# Designing a nanobody against a molybdopterin synthase sulfur carrier subunit

The target is a bacterial molybdopterin synthase sulfur carrier subunit: MPIVVRVPTPLRRLTNGQGEISVDVEGPISLSELIERLEGMFPGVKERLLDENGEIRRFVNLYVNDEDVRFLQGVQTQLKPGDVLSIVPAIAGGL

The starting nanobody, numbered sequentially along its chain: EVQLVESGGGLVQAGGSLRLSCVASGIDISDDLLAWYRQPPGNERDWVATIVGDEAKYADSVKGRFTVSRDNAKNTLYLQMNSLEPEDTATYYCWDFLEDIWGQGTLVTVSS

Modelled complex:
């Protein structure tokens, strides 16, 4: 089973208009590795999700099976075949 | 180069109306997430409104008085401000989610 990545509307110009991306994996991979694979498929995606230090951007939330990865292992969070990554912009702003 | 340029600020009497514009260049704002923020003199920058697709959300302090909209043909974000109060005095900024950029701001002064 693939990992399914759900892409929010403002990022779909980077994924050729696709709202769901299937990423085939044979076993567990880290979120950072998954993001590298997404960057290889769709150049420019990584810089919209991670900052220069490899940390998740302030106005982006990432959920693995509906759990915010900031409460898991961040970019080291492990995903397995059948998992769902959801990319969600922060709508209400605290600056 | 990607830029956002706000305009339409000025001096207005309490109870008046004003429409702010934010013109984007270097990006197409269609289907983007865009927001208005404001910074009252001597205070922190506060969220005002957000628009994504057909959906808009507002801070409680402006709900019912302010309307955010966009004109994709003109690549422009608007903020219609009605029933203005002196507490609405601030520099208003637009912000783009995709590029994480701000405009330079436009000053709104509401006199009592």

Nothing here was measured in a lab: every structure and outcome is a computed prediction.

## CDR1 and CDR3

Problem: Asp32→Asn + Phe97→Leu and the starting design are predicted to bind about equally. True or false?

Solution: False; predicted binding is far worse, with no reliable placement on the target. In CDR1, Asp32 only grazes target Pro10 and Arg13. In CDR3, Phe97 covers a hydrophobic patch of target Pro10, Leu11, Phe59, Val60 and Pro89. Losing that ring is the likelier cause, though neither edit is isolated.

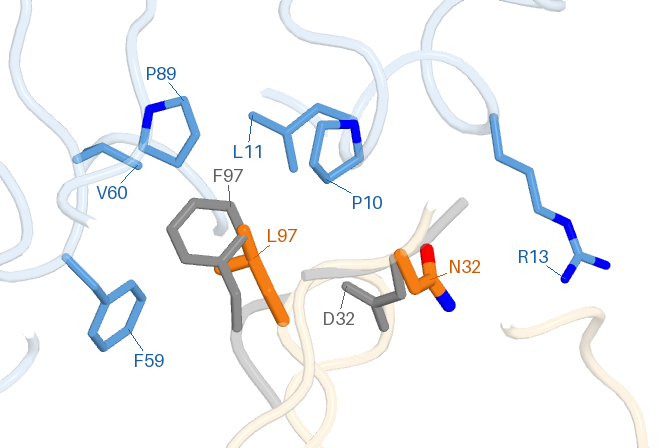
Phe97→Leu + Asp32→Asn near target Pro10, Arg13 and Phe59, with old side chains gray, new ones orange and target residues blue. Throughout, dashed lines are the polar contacts of just the one model drawn; the description keeps to bonds found in a majority of the models.

Problem: Would one expect Phe97→Leu + Asp100→Gly to bind less well than the best design so far?

Solution: Yes, much weaker binding is expected, again without a dependable pose. Besides the ring, this mutant gives up Asp100's packing and salt bridge with target Arg57. Glycine may also loosen CDR3.

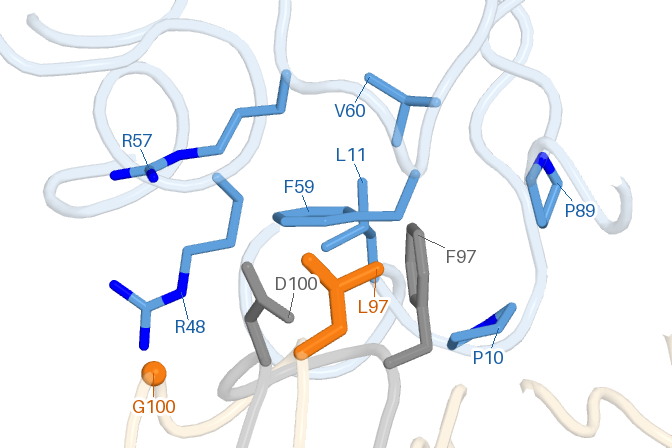
Phe97→Leu + Asp100→Gly near target Pro10, Arg57 and Phe59.

Problem: I'm tempted to drop Leu33→Val + Asp100→Glu. Would I miss a better binder?

Solution: No, drop it; predicted binding declines. Val33 keeps leucine's contacts with target Pro10 and Pro89 and adds Ile91. Glu100 keeps the Arg57 salt bridge and reaches Phe59. Binder Ser30 loses its backbone hydrogen bond to target Arg13, but the contacts offer no clear explanation.

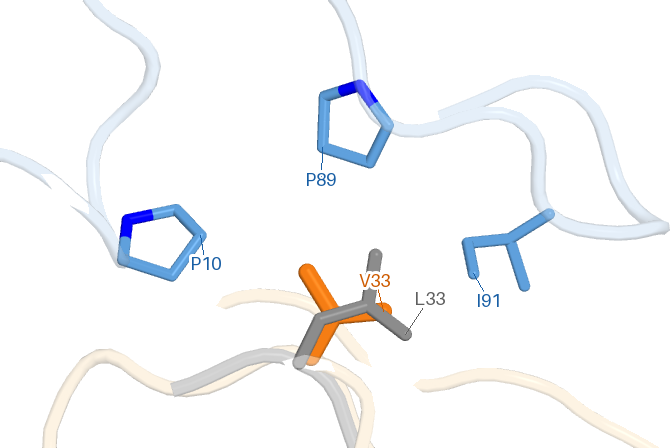
Leu33→Val beside target Pro10, Pro89 and Ile91.

Problem: Asp31→Pro + Phe97→Val is predicted to match the best design so far. True or false?

Solution: False; predicted binding is worse. Pro31 rests on target Thr9, which aspartate only brushed. Val97 hydrogen-bonds through its backbone to target Arg57 but retains only Phe59 of the hydrophobic patch. The nanobody shifts, bringing its Val52 and Lys57 onto target Ile91 and Glu99 onto Arg13, while losing the Ser30 bond. Valine is probably too small here, though proline may contribute.

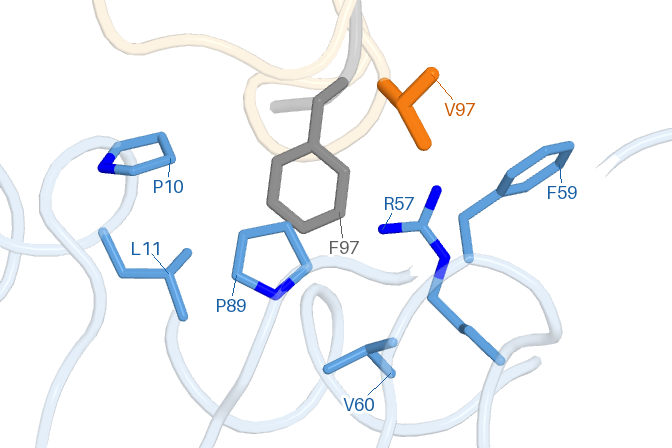
Phe97→Val near target Pro10, Arg57 and Phe59.

## CDR2 and CDR1 beside the target's Thr9 and Arg13

Problem: Should we anticipate weaker binding from Val52→Ile?

Solution: No, comparable binding is anticipated, so valine stays. It has no consistent target contact, whereas the larger isoleucine reaches target Pro10. The Ser30 bond disappears here too, suggesting that its loss alone need not be costly.

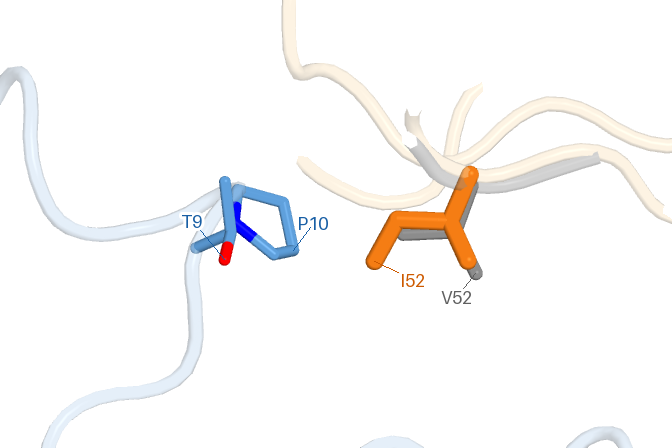
Val52→Ile beside target Thr9 and Pro10.

Problem: Would skipping Asp28→Gln mean missing a better binder?

Solution: No; predicted binding is about the same, and the edit is left behind. Either residue hydrogen-bonds to target Arg13 through its own backbone, which probably makes the side chain unimportant.

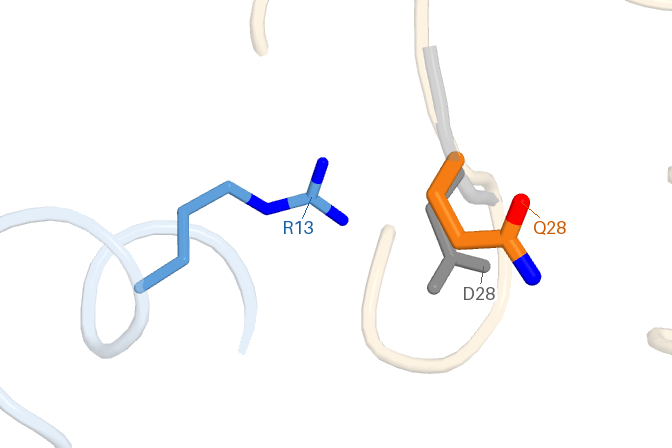
Asp28→Gln beside target Arg13.

Problem: Asp32→Tyr leaves predicted binding about unchanged. True or false?

Solution: False; it is predicted to weaken. Tyrosine lies against target Arg13 and hydrogen-bonds to it, where aspartate was barely in reach, and the Ser30 bond goes. Removing a negative charge near arginine might matter, but these contacts do not settle it.

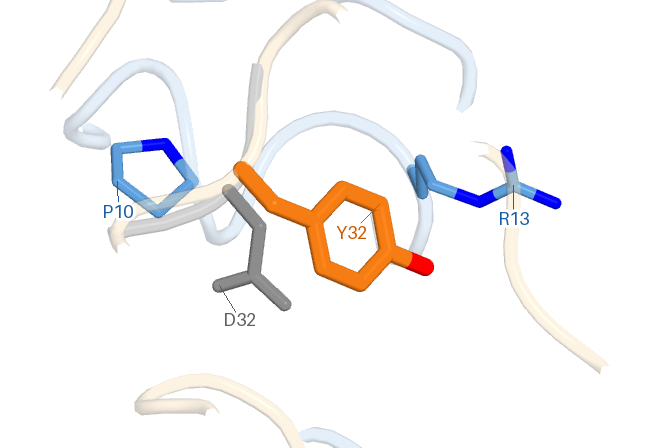
Asp32→Tyr beside target Pro10 and Arg13.

## CDR3 between the target's Leu11 and Arg57

Problem: Would one expect Phe97→Met to bind less well than the best design so far?

Solution: Yes, weaker binding is expected. Methionine covers most of the hydrophobic patch but misses target Val60. Binder Leu98 gains target Leu11 and Leu14, Asp32 forms a salt bridge with Arg13, and the Ser30 bond is lost. This lone edit suggests that a flexible chain fills the patch less well than a flat, rigid ring.

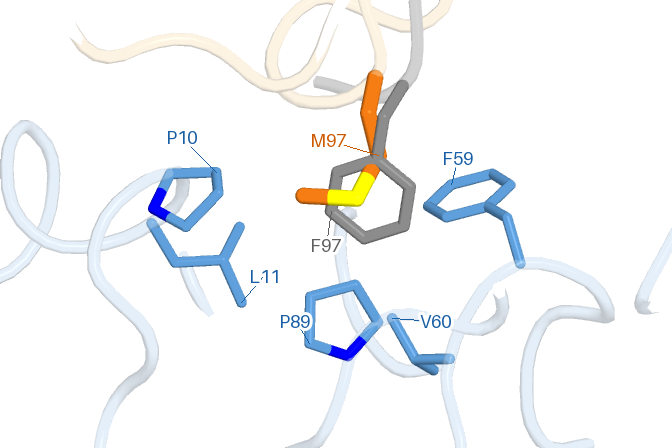
Phe97→Met among target Pro10, Leu11, Phe59, Val60 and Pro89.

Problem: I could leave out Phe97→Met + Asp100→Trp. Would I overlook an improvement?

Solution: No; predicted binding falls steeply, and no trustworthy pose emerges. Methionine alone cost less, so tryptophan appears to add harm, perhaps by forcing a bulky ring into aspartate's place beside target Arg57.

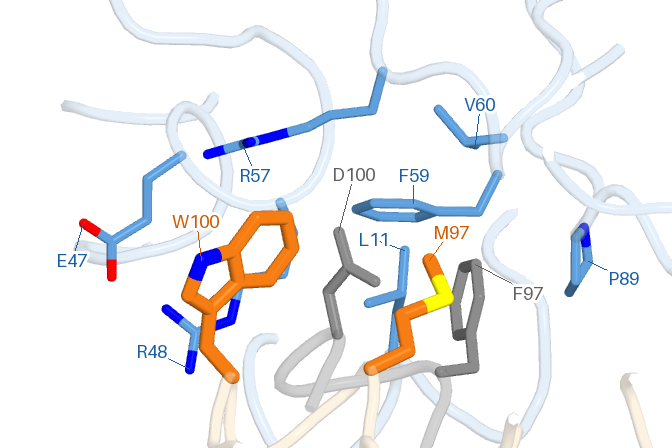
Phe97→Met + Asp100→Trp near target Arg48, Arg57 and Phe59.

Problem: Leu98→Val + Asp100→Met is predicted to bind as well as the best design so far. True or false?

Solution: False; the prediction is far worse, with the pose uncertain. Leu98 lies against target Arg13, and its backbone bonds to Arg48. Valine shortens its reach, while methionine removes the polar group facing target Arg57. Either could be responsible.

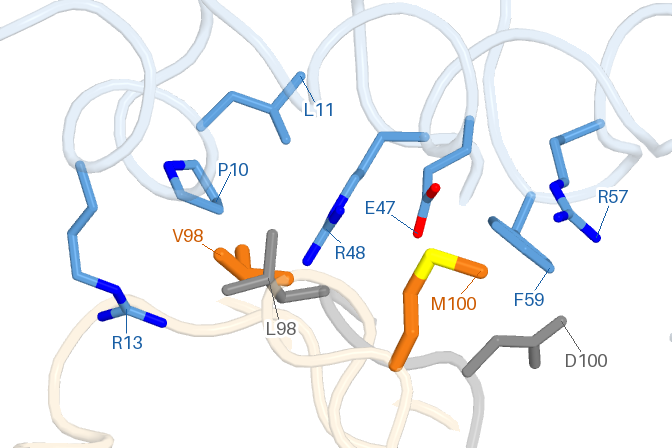
Leu98→Val + Asp100→Met near target Arg13, Arg48 and Arg57.

Problem: Is weaker binding to be expected from Asp100→Pro?

Solution: Yes, much weaker binding is predicted, with no convincing complex. Proline cannot pair with target Arg57, and it restricts the backbone, possibly bending CDR3 out of shape.

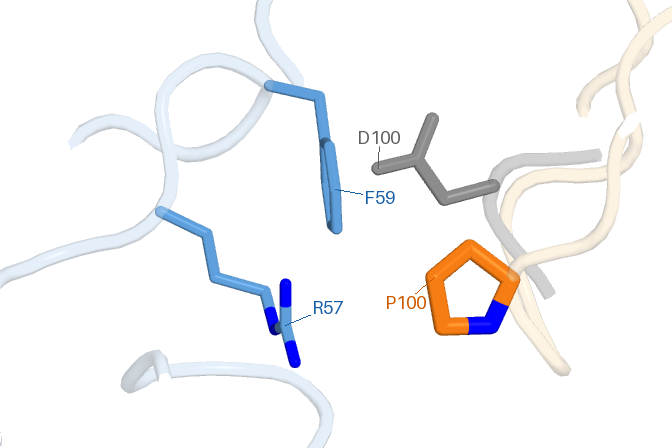
Asp100→Pro near target Arg57 and Phe59.

Problem: Suppose I discard Leu98→Thr. Do I lose a better binder?

Solution: No; predicted binding drops. Threonine keeps the backbone bond to target Arg48 but leaves Arg13 for Pro10, touching it and bonding to its backbone. Binder Asp32 and Glu99 form salt bridges with Arg13, while Ser30 lets go. These polar gains apparently cannot replace a larger hydrophobic side chain.

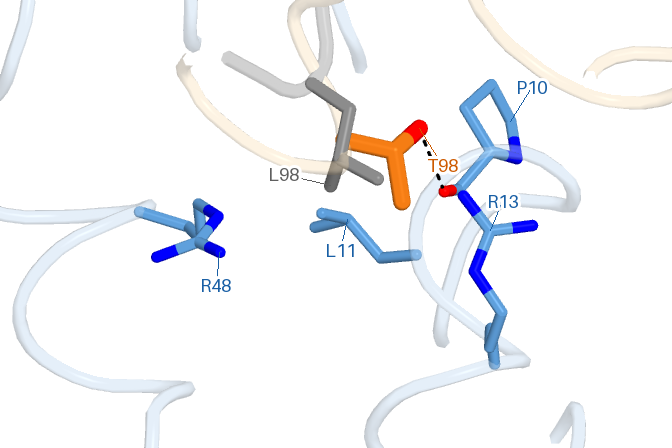
Leu98→Thr near target Pro10, Arg13 and Arg48.

Problem: Asp100→Gln and the best design so far, still the starting sequence, are predicted to bind about equally. True or false?

Solution: False; the mutant is predicted to bind better and is carried forward. Glutamine still leans on target Arg57 but trades the salt bridge for a hydrogen bond to the backbone of Arg48. Its amide can donate hydrogen bonds, unlike a charged aspartate or glutamate, which may explain the gain.

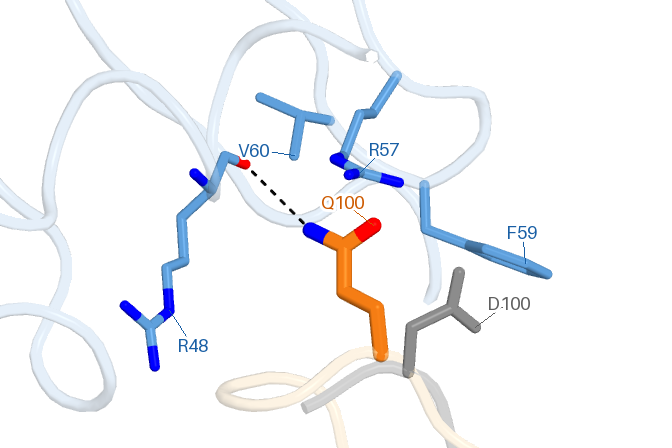
Asp100→Gln near target Arg48, Arg57 and Phe59.

## The loops around the target's Pro10

Problem: With Gln100 in place, should we anticipate weaker binding from Leu33→Lys?

Solution: Yes, far weaker binding is anticipated, and the nanobody finds no credible position. Leucine sits against target Pro10 and Pro89, nonpolar rings that offer lysine's charge no partner. Burying that charge is probably costly.

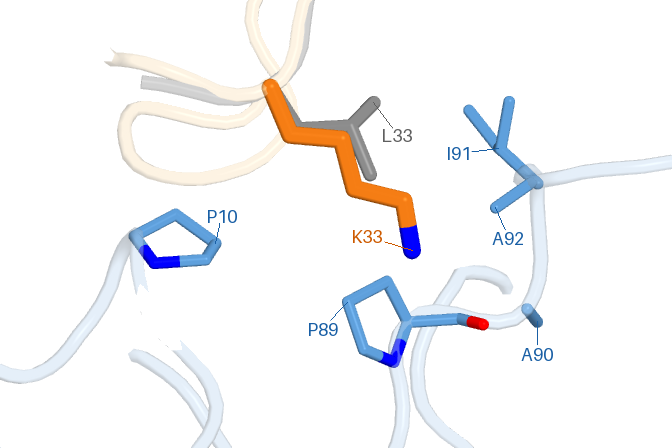
Leu33→Lys, overlaid on the earlier design's pose, near target Pro10, Pro89 and Ile91.

Problem: I'm tempted to pass over Val52→Leu + Leu98→Phe. Would I miss a better binder?

Solution: Yes, keep it; predicted binding improves, making this the best design so far. Leu52 reaches target Thr9, where valine had no steady partner. Phe98 keeps the Arg13 contact and Arg48 backbone bond, and spreads onto target Leu11, Leu14 and Arg48. Binder Thr50 and Lys57 also meet target Leu95. The ring plausibly suits those leucines and the arginines' aliphatic stems, but neither edit was tried alone.

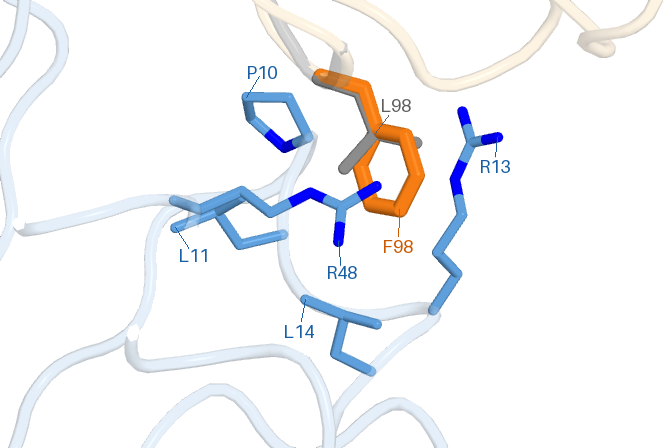
Leu98→Phe among target Leu11, Arg13, Leu14 and Arg48.

Problem: Adding Asp32→Glu + Leu33→Gly leaves predicted binding about the same. True or false?

Solution: False; it is predicted to be far worse. The longer Glu32 forms a salt bridge with target Arg13. But Leu33, by now touching target Pro10, Pro89, Ile91 and Leu95, gives way to a glycine that only skims Pro10. Binder Leu52 moves from Thr9 to Pro10. The emptied hydrophobic space probably outweighs the new charge pair.

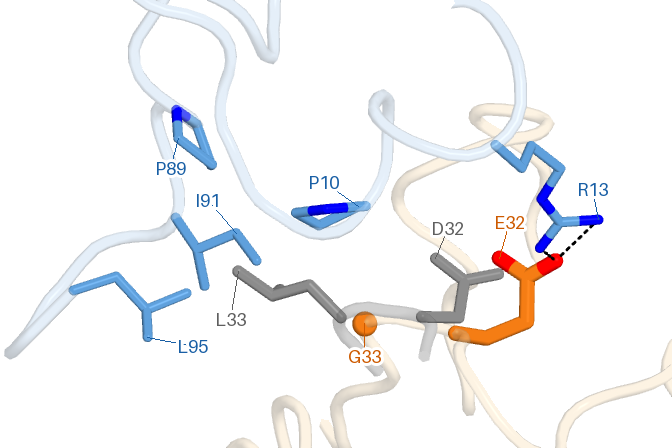
Leu33→Gly + Asp32→Glu near target Pro10, Arg13, Pro89 and Ile91.

## The whole interface

The best design overall carries Val52→Leu + Leu98→Phe + Asp100→Gln. It is predicted to bind far better than the start, with moderate confidence in the modelled interface.

Its sequence: EVQLVESGGGLVQAGGSLRLSCVASGIDISDDLLAWYRQPPGNERDWVATILGDEAKYADSVKGRFTVSRDNAKNTLYLQMNSLEPEDTATYYCWDFFEQIWGQGTLVTVSS

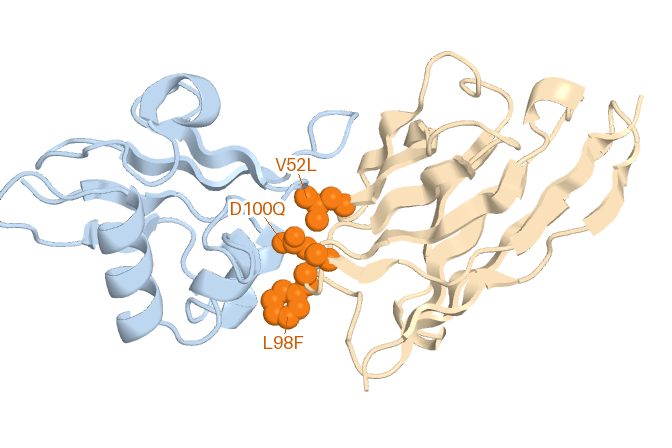
The final complex, with the target pale blue, the binder pale orange and side chains that differ from the start as orange spheres.

The predictions favor hydrophobic coverage around the target's Pro10: phenylalanine at binder position 97 and leucine at 33. Every mutant that replaced either fared worse. They also favor a large hydrophobe at 98, facing target Leu11 and Leu14, with phenylalanine succeeding alongside Leu52. At 100 they prefer a neutral amide that reaches the backbone of target Arg48.

Binder Trp47, Thr50, Trp95 and Glu99 also support the modelled interface, but were never varied. Positions 28 and 52 appear more tolerant. The predictions argue against charge at 33, smaller side chains at 97 or 98, tyrosine at 32, proline or probably tryptophan at 100, and trading hydrophobic contact for extra salt bridges.